Mutating a minibinder against Listeria Lmo0474

The target is the Listeria protein Lmo0474: MQNDMYNNIRLSVIQLIDSKKENLKENNIKLTIIKNEKDGYVVELDNDKCMAEIVVEEPTYTPYRYISFEVVSLMDGKVKIIYSWYDDETSQWSDIEKELNKGIQFLNNFKTMEQ

The starting binder is: MSEEEFKALILELIKSLEAEYAGITDPRDLLEFLLDRIDELGDYTVDQRKQWFRIVKEYVRNNL

Folding the sequences together gives this model.
């Protein structure tokens, strides 16, 4: 039996990512679609310094409702989490869009955000 | 090293660490633990670090 809310969110995330293709290319961020199926959408964004993975699925045992999103630094020979967001039952589409945009900005701004 | 050989190395490393992470039940904590162990793979490229992230995150999603 299909979950309508999950399906709507998955399709909305696909549309959001597709709408960003030109901007990502202009910022030298490679977009790779790992999975695009009814049971899951997995997309990766990367450049030489950072990588992000957005997963939209119906998890069995994990703490997110539909979305897990991590951004890692690849610098200094390491893979270190610099941003992480998981949705929950209180997340509205506006919250999801906001957090996806926020995480993607880490890739755009990572080299200029040195402390 | 080929991509298939590297993936096999990653999966073998993850299995070898099971005693250390068997008590970790939070997927985010498990992800961070496993990502921190990339140094045990030795000398690696940016592309290998990207593969490490992808494979480890997938492992954590599927192995609670």
């Amino acid at each position: 039996m299909q979950n309508d809310m999950y399906n709507n969110i998955r399709l909305s995330v696909i549309q959001l990512i597709d709408s960003k293709k030109e901007n990502l290319k202009e910022n030298n961020i490679k977009l790779t679609i790992i999975k695009n199926e009814k049971d899951g959408y997995v997309v990766e964004l990367d450049n030489d310094k950072c990588m992000a993975e957005i997963v939209v699925e119906e998890p069995t045992y994990t703490p997110y409702r539909y979305i897990s999103f991590e951004v890692v630094s690849l610098m200094d020979g390491k893979v270190k989490i610099i941003y992480s967001w998981y949705d929950d039952e209180t997340s509205q589409w506006s919250d999801i869009e906001k957090e996806l945009n926020k995480g993607i900005q880490f890739l755009n701004n990572f080299k200029t955000m040195e402390q | 090293m080929s991509e298939e050989e590297f993936k096999a190395l990653i999966l073998e490393l993850i299995k070898s660490l099971e005693a250390e992470y068997a008590g970790i039940t939070d997927p985010r904590d498990l992800l961070e633990f496993l990502l921190d162990r990339i140094d045990e793979l030795g000398d690696y490229t940016v592309d290998q670090r990207k593969q490490w992230f992808r494979i480890v995150k997938e492992y954590v999603r599927n192995n609670l």

All structures and binding effects here are computed predictions, not experimental measurements.

Problem 1. How do K57R and R61F, both in binder helix 3, change the starting design?

Solution. Predicted binding is weaker, so the start remains the parent, the best design so far. Binder R57 keeps lysine's hydrogen bond to target S68 and salt bridge to E70. Binder F61 lies against target T62, P63, Y64 and Y86, giving up arginine's contact with V55 and salt bridge to E57. That lost charge pair is a plausible cause.

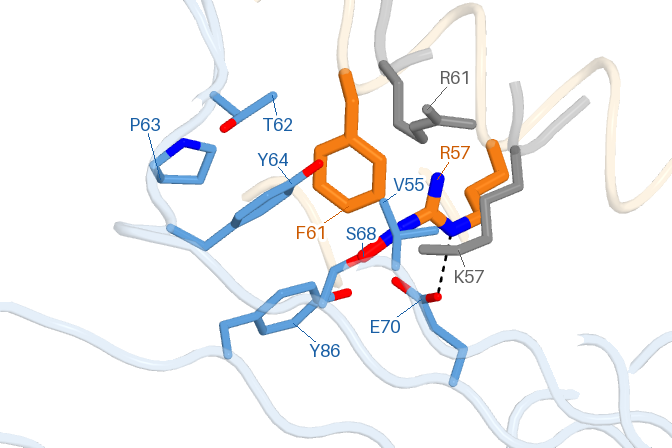
R61F and K57R near target S68, E70 and Y86, with old side chains gray, new ones orange and target residues blue. The close-ups each come from a single predicted structure, whose polar contacts are dashed; the text follows the consensus of the predictions, so the two can differ.

Problem 2. What follows from L13R in helix 1 with R49E in helix 3?

Solution. The result is a large predicted loss. Binder position 13 has no lasting target contact in either form. Binder E49 still meets target G77 and V79, but loses K78 and arginine's hydrogen bond to the L74 backbone. A carboxylate cannot donate that bond, which may explain the loss.

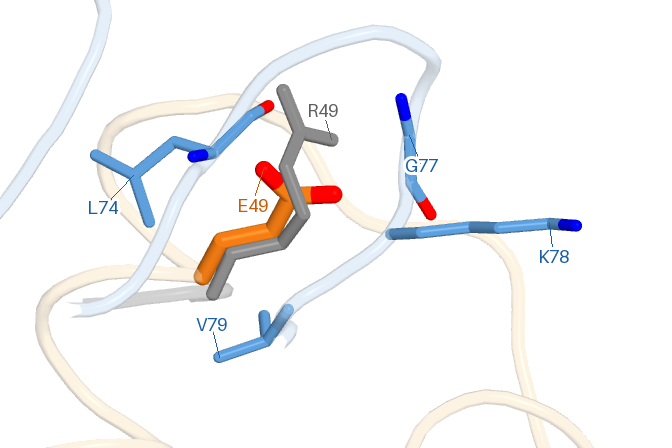
R49E beside target L74, G77, K78 and V79.

Problem 3. Does D36W in helix 2, paired with R54D in helix 3, help or hurt?

Solution. The pair is expected to hurt badly. In the parent, D36 only grazes target V79, while R54 forms a salt bridge with target E44. Aspartate could repel E44, but the mutant cannot be placed reliably, so its contacts are unknown.

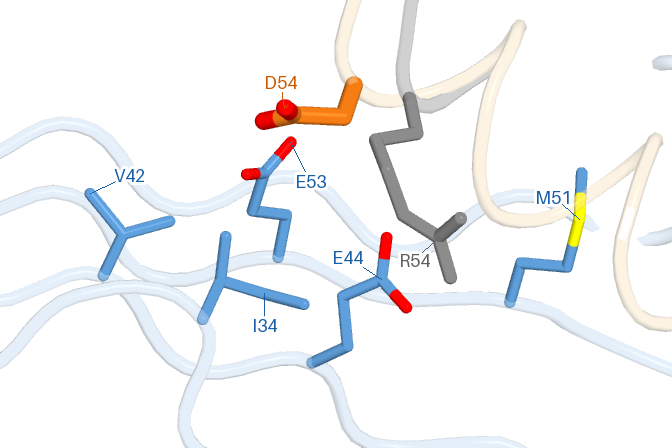
R54D with target E44, M51 and E53.

Problem 4. How do N62R and L64M, at the binder's C-terminal end, fare?

Solution. Predicted affinity is higher, and this mutant becomes the parent. Binder N62 has no persistent contact, whereas R62 brushes target Y61. Binder L64 rests against that tyrosine, while M64 only skims it and target T62. Such faint contacts do not explain the gain.

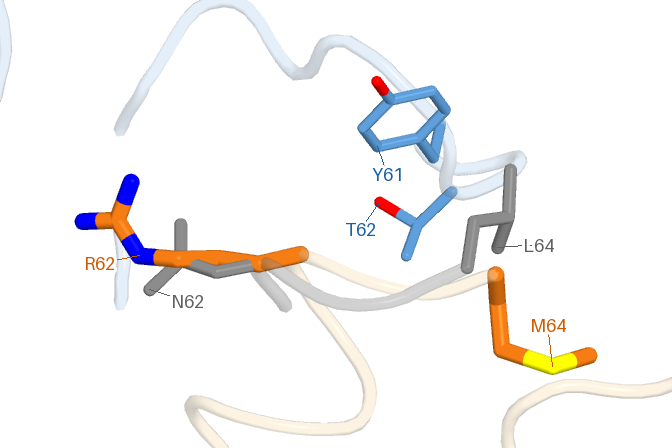
L64M and N62R near target Y61 and T62.

Problem 5. What does W52I alone do in helix 3?

Solution. It brings a predicted gain and is carried forward. Binder W52 touches target V79, but I52 has no stable partner there. Binder K50 gains a salt bridge to target D48 and loses a hydrogen bond to the N47 backbone, binder F53 trades target V79 for A52, and binder D36 loses its bridge to target K80. Removing the bulky ring may let the helix settle differently.

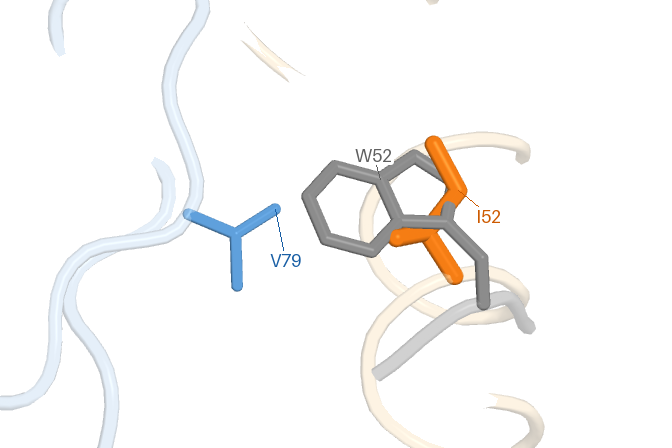
W52I with target V79.

Problem 6. Where does a mutant with R49L and R61Y rank?

Solution. It ranks lower than the parent. Binder L49 still fits against target L74 and G77 through V79, but cannot make the backbone hydrogen bond. The binder's new tyrosine hydrogen-bonds to target E70 and Y86, replacing the salt bridge to E57. These new contacts apparently fail to make up for the arginines.

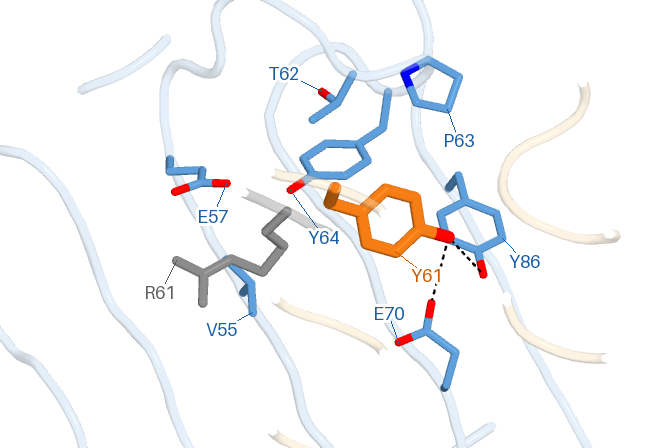
R61Y among target E57, P63, E70 and Y86.

Problem 7. What happens with L31R in helix 2 and F53T in helix 3?

Solution. Predicted binding is much weaker. Binder R31 forms a salt bridge to target E70 but loses leucine's contact with I81. Binder F53 spans target strand residues M51, A52, E53, E70 and V72, of which threonine reaches only M51 and V72. Both mutations probably reduce nonpolar burial.

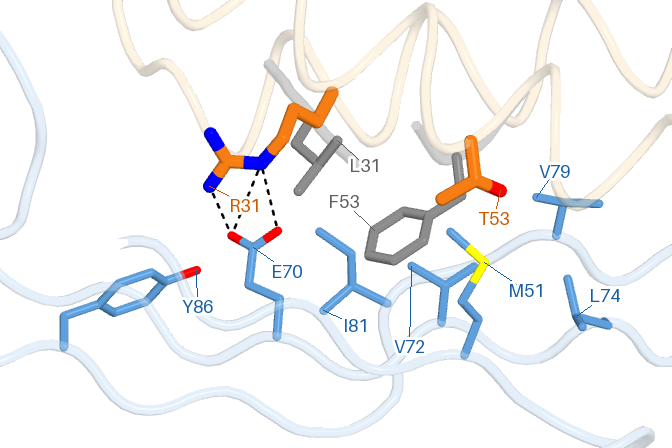
F53T and L31R with target M51, E70, V72 and I81.

Problem 8. How does R28I in helix 2 fare alongside F53Q?

Solution. This mutant ranks far lower. The parent's R28 leans on target Y86 and its F53 covers the strands, but the mutant's modelled position is too uncertain for comparison. Losing the aromatic ring is a reasonable suspect.

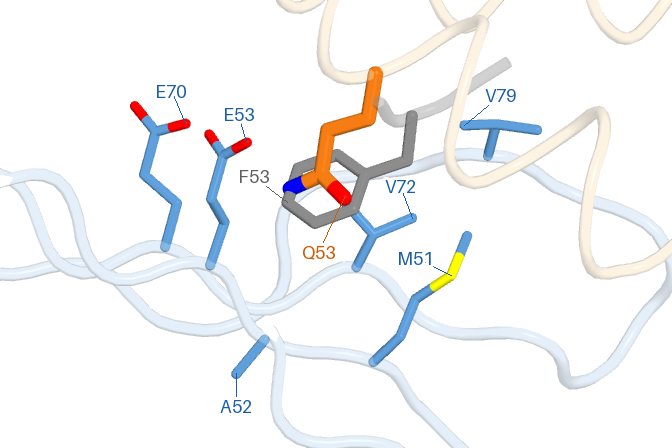
F53Q near target M51, E53, E70 and V72.

Problem 9. What is the effect of S16A in helix 1?

Solution. Predicted affinity is essentially unchanged, and the parent keeps S16. Neither serine nor alanine stays in contact with the target, so the hydroxyl seems to matter little.

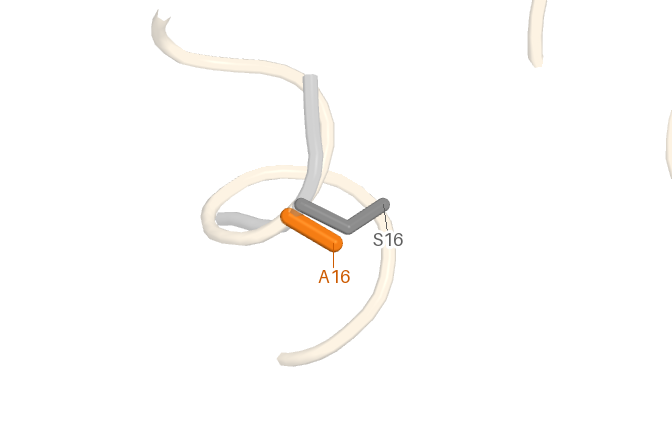
S16A, with no target residue near enough to draw.

Problem 10. How does the binder respond to L35S in helix 2 and K50H in helix 3?

Solution. Predicted affinity is far lower. Binder L35 covers target V79 and I81, while serine reaches only V79. Binder H50 stays against target D46 and M51 but loses L74 and lysine's salt bridges to D46 and D48. Reduced hydrophobic contact, lost charge pairing or both could be responsible.

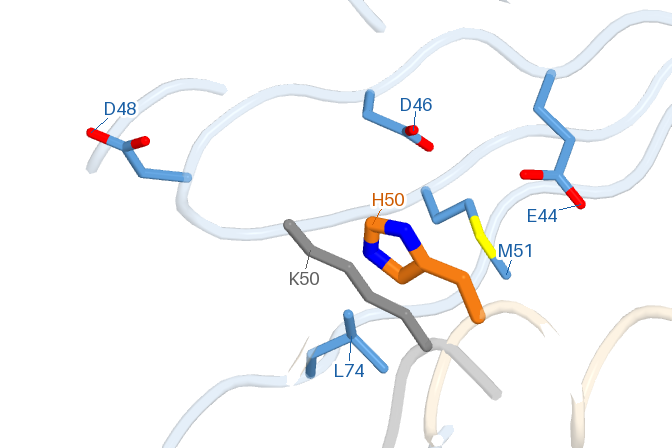
K50H beside target D46, D48, M51 and L74.

Problem 11. What do R28L and R49V do together?

Solution. They produce a large predicted loss. Binder L28 keeps target Y86 and adds I81 and S84, but binder V49 loses target K78 and the hydrogen bond to L74. The resemblance to R49E points toward position 49, though neither mutation is tested alone.

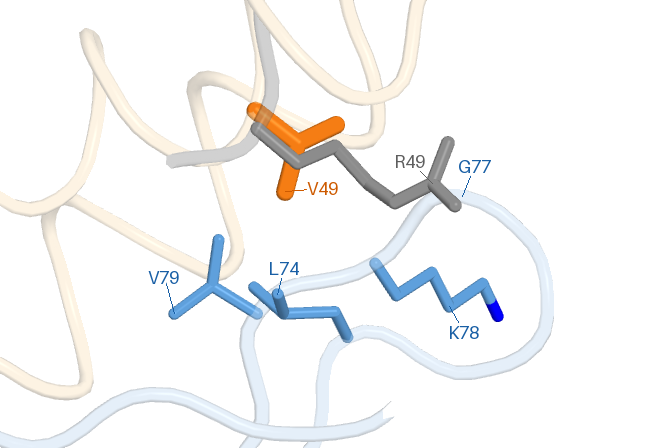
R49V with target L74, G77, K78 and V79.

Problem 12. Are L35K and K57T expected to help or hurt?

Solution. They are expected to hurt greatly. Binder K35 still touches target V79 and I81, but brings a charge to these nonpolar residues. Binder T57 hydrogen-bonds to target E53 and loses lysine's bonds to S68 and E70, perhaps for lack of reach and charge. Binder R61 also switches its salt bridge from target E57 to E53.

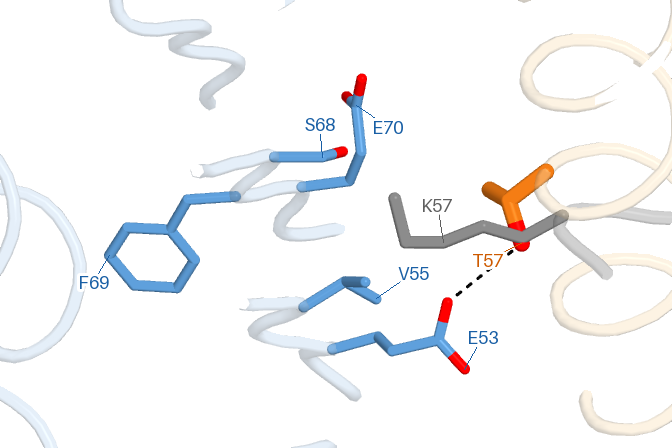
K57T near target E53, S68 and E70.

Problem 13. How does R28F with R61I compare with the parent?

Solution. Predicted binding is weaker. Binder F28 adds target P63 to the existing Y86 contact, while binder I61 only grazes target E57, Y61 and Y64. As with the aromatic replacements for R61, the salt bridge to target E57 disappears, which again suggests that it matters.

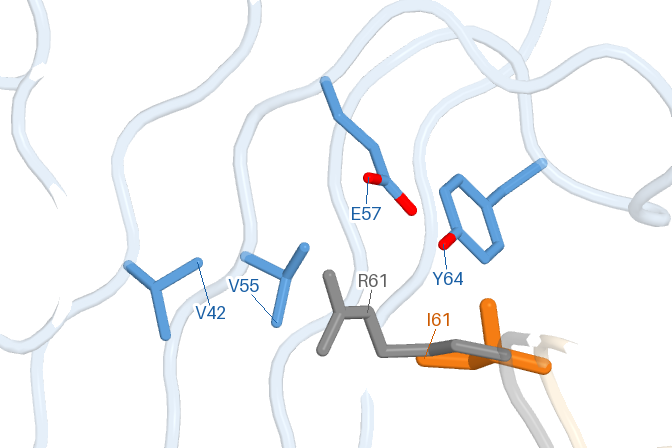
R61I with target V42, V55, E57 and Y64.

Problem 14. What does F53D do by itself?

Solution. It causes a large predicted loss. Binder D53 keeps target M51 and V72 and picks up V79, but no longer meets A52, E53 or E70. This mutant isolates position 53. Aspartate probably fails both by covering less surface and by bringing negative charge near the target's glutamates.

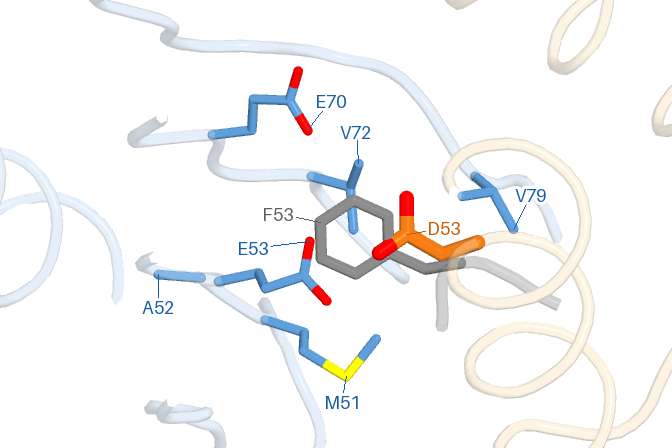
F53D among target M51, A52, E53, E70 and V72.

Problem 15. What results when L31H accompanies R61Y?

Solution. Predicted affinity is much lower. Binder H31 keeps target I81 but loses E70, and the new tyrosine lies on target T62 and P63, away from arginine's partners V55 and E57. Poorer packing and the missing salt bridge may both contribute.

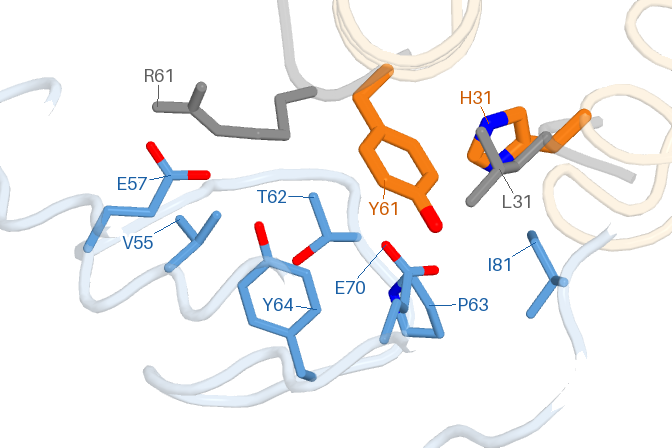
R61Y and L31H with target E57, P63, E70 and I81.

Problem 16. Where do R49P and F53L leave the design?

Solution. It ranks far lower. Binder P49 touches only target L74, without the hydrogen bond, and proline may also distort helix 3. Binder L53 reaches just target M51 and V72. Hydrophobicity alone may not replace the ring, although the proline prevents a clean conclusion.

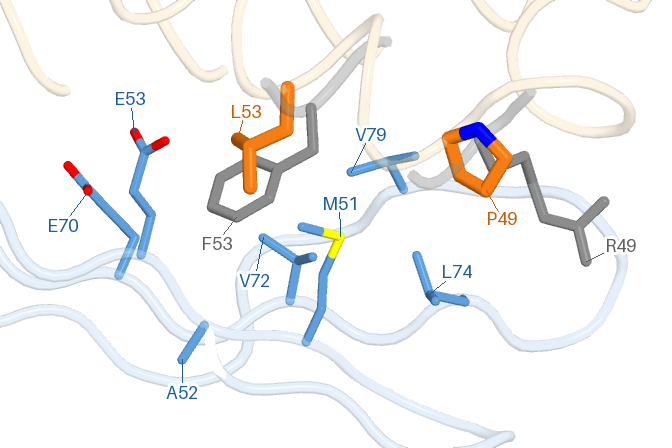
F53L and R49P near target M51, V72, L74 and V79.

Problem 17. What comes of D39T in helix 2 with V46L in helix 3?

Solution. Predicted binding is stronger, and both mutations are kept. Binder T39 retains target K78 and nestles against V79, replacing aspartate's hydrogen bond to that residue's backbone. Binder L46 keeps valine's contact with target D48 and extends to L74, while binder D36 regains its salt bridge to target K80. Closer packing around this target loop may explain the gain, but neither mutation can be credited alone.

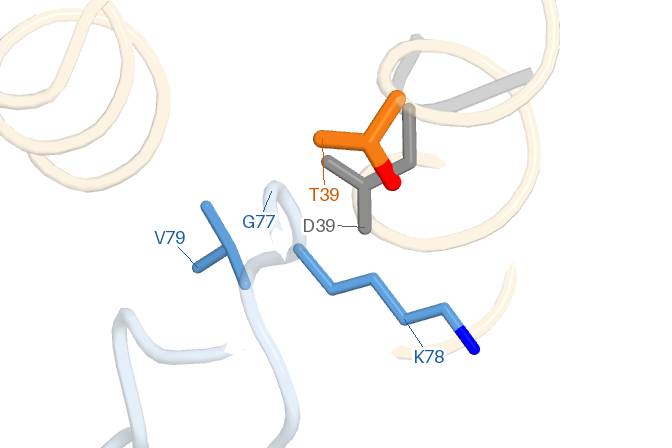
D39T beside target G77, K78 and V79.

The best design overall carries D39T, V46L, W52I, N62R and L64M. It ranks far higher than the start, and its interface is predicted with confidence.

Its sequence is: MSEEEFKALILELIKSLEAEYAGITDPRDLLEFLLDRITELGDYTLDQRKQIFRIVKEYVRRNM

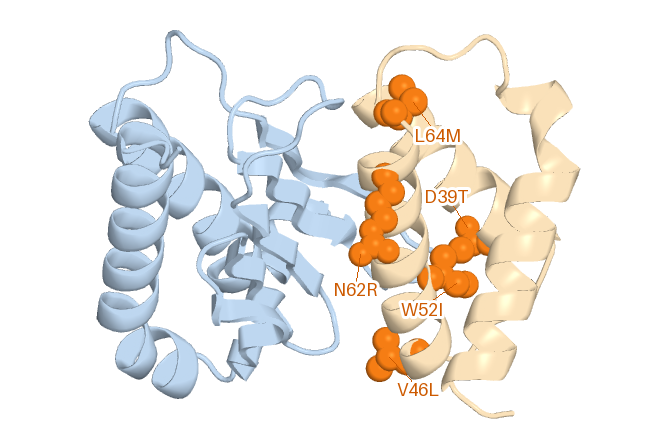
The final complex, with the target pale blue, the binder pale orange and side chains that differ from the start as orange spheres.

Against this target, the predictions favor a nonpolar center bordered by long, positively charged side chains. Binder F53 supplies a broad ring across the target strands around M51 and V72, while binder L31 and L35 cover target I81 and its neighbors. Around them, binder K50 pairs with target D46 and D48, binder R54 with target E44, binder K57 with target E70, and binder R61 with target E57. Binder R49 donates a hydrogen bond to the backbone of target L74. Among these positions the evidence is most direct for F53, since the others change only in double mutants.

The predictions also favor threonine at binder position 39 together with leucine at 46, flanking the target loop from L74 to V79, and isoleucine over tryptophan at binder position 52. They disfavor shrinking the binder's F53, making its L31 or L35 polar, placing acids opposite the target's acids, and trading the bonds of its R49 or R61 for nonpolar or aromatic contact.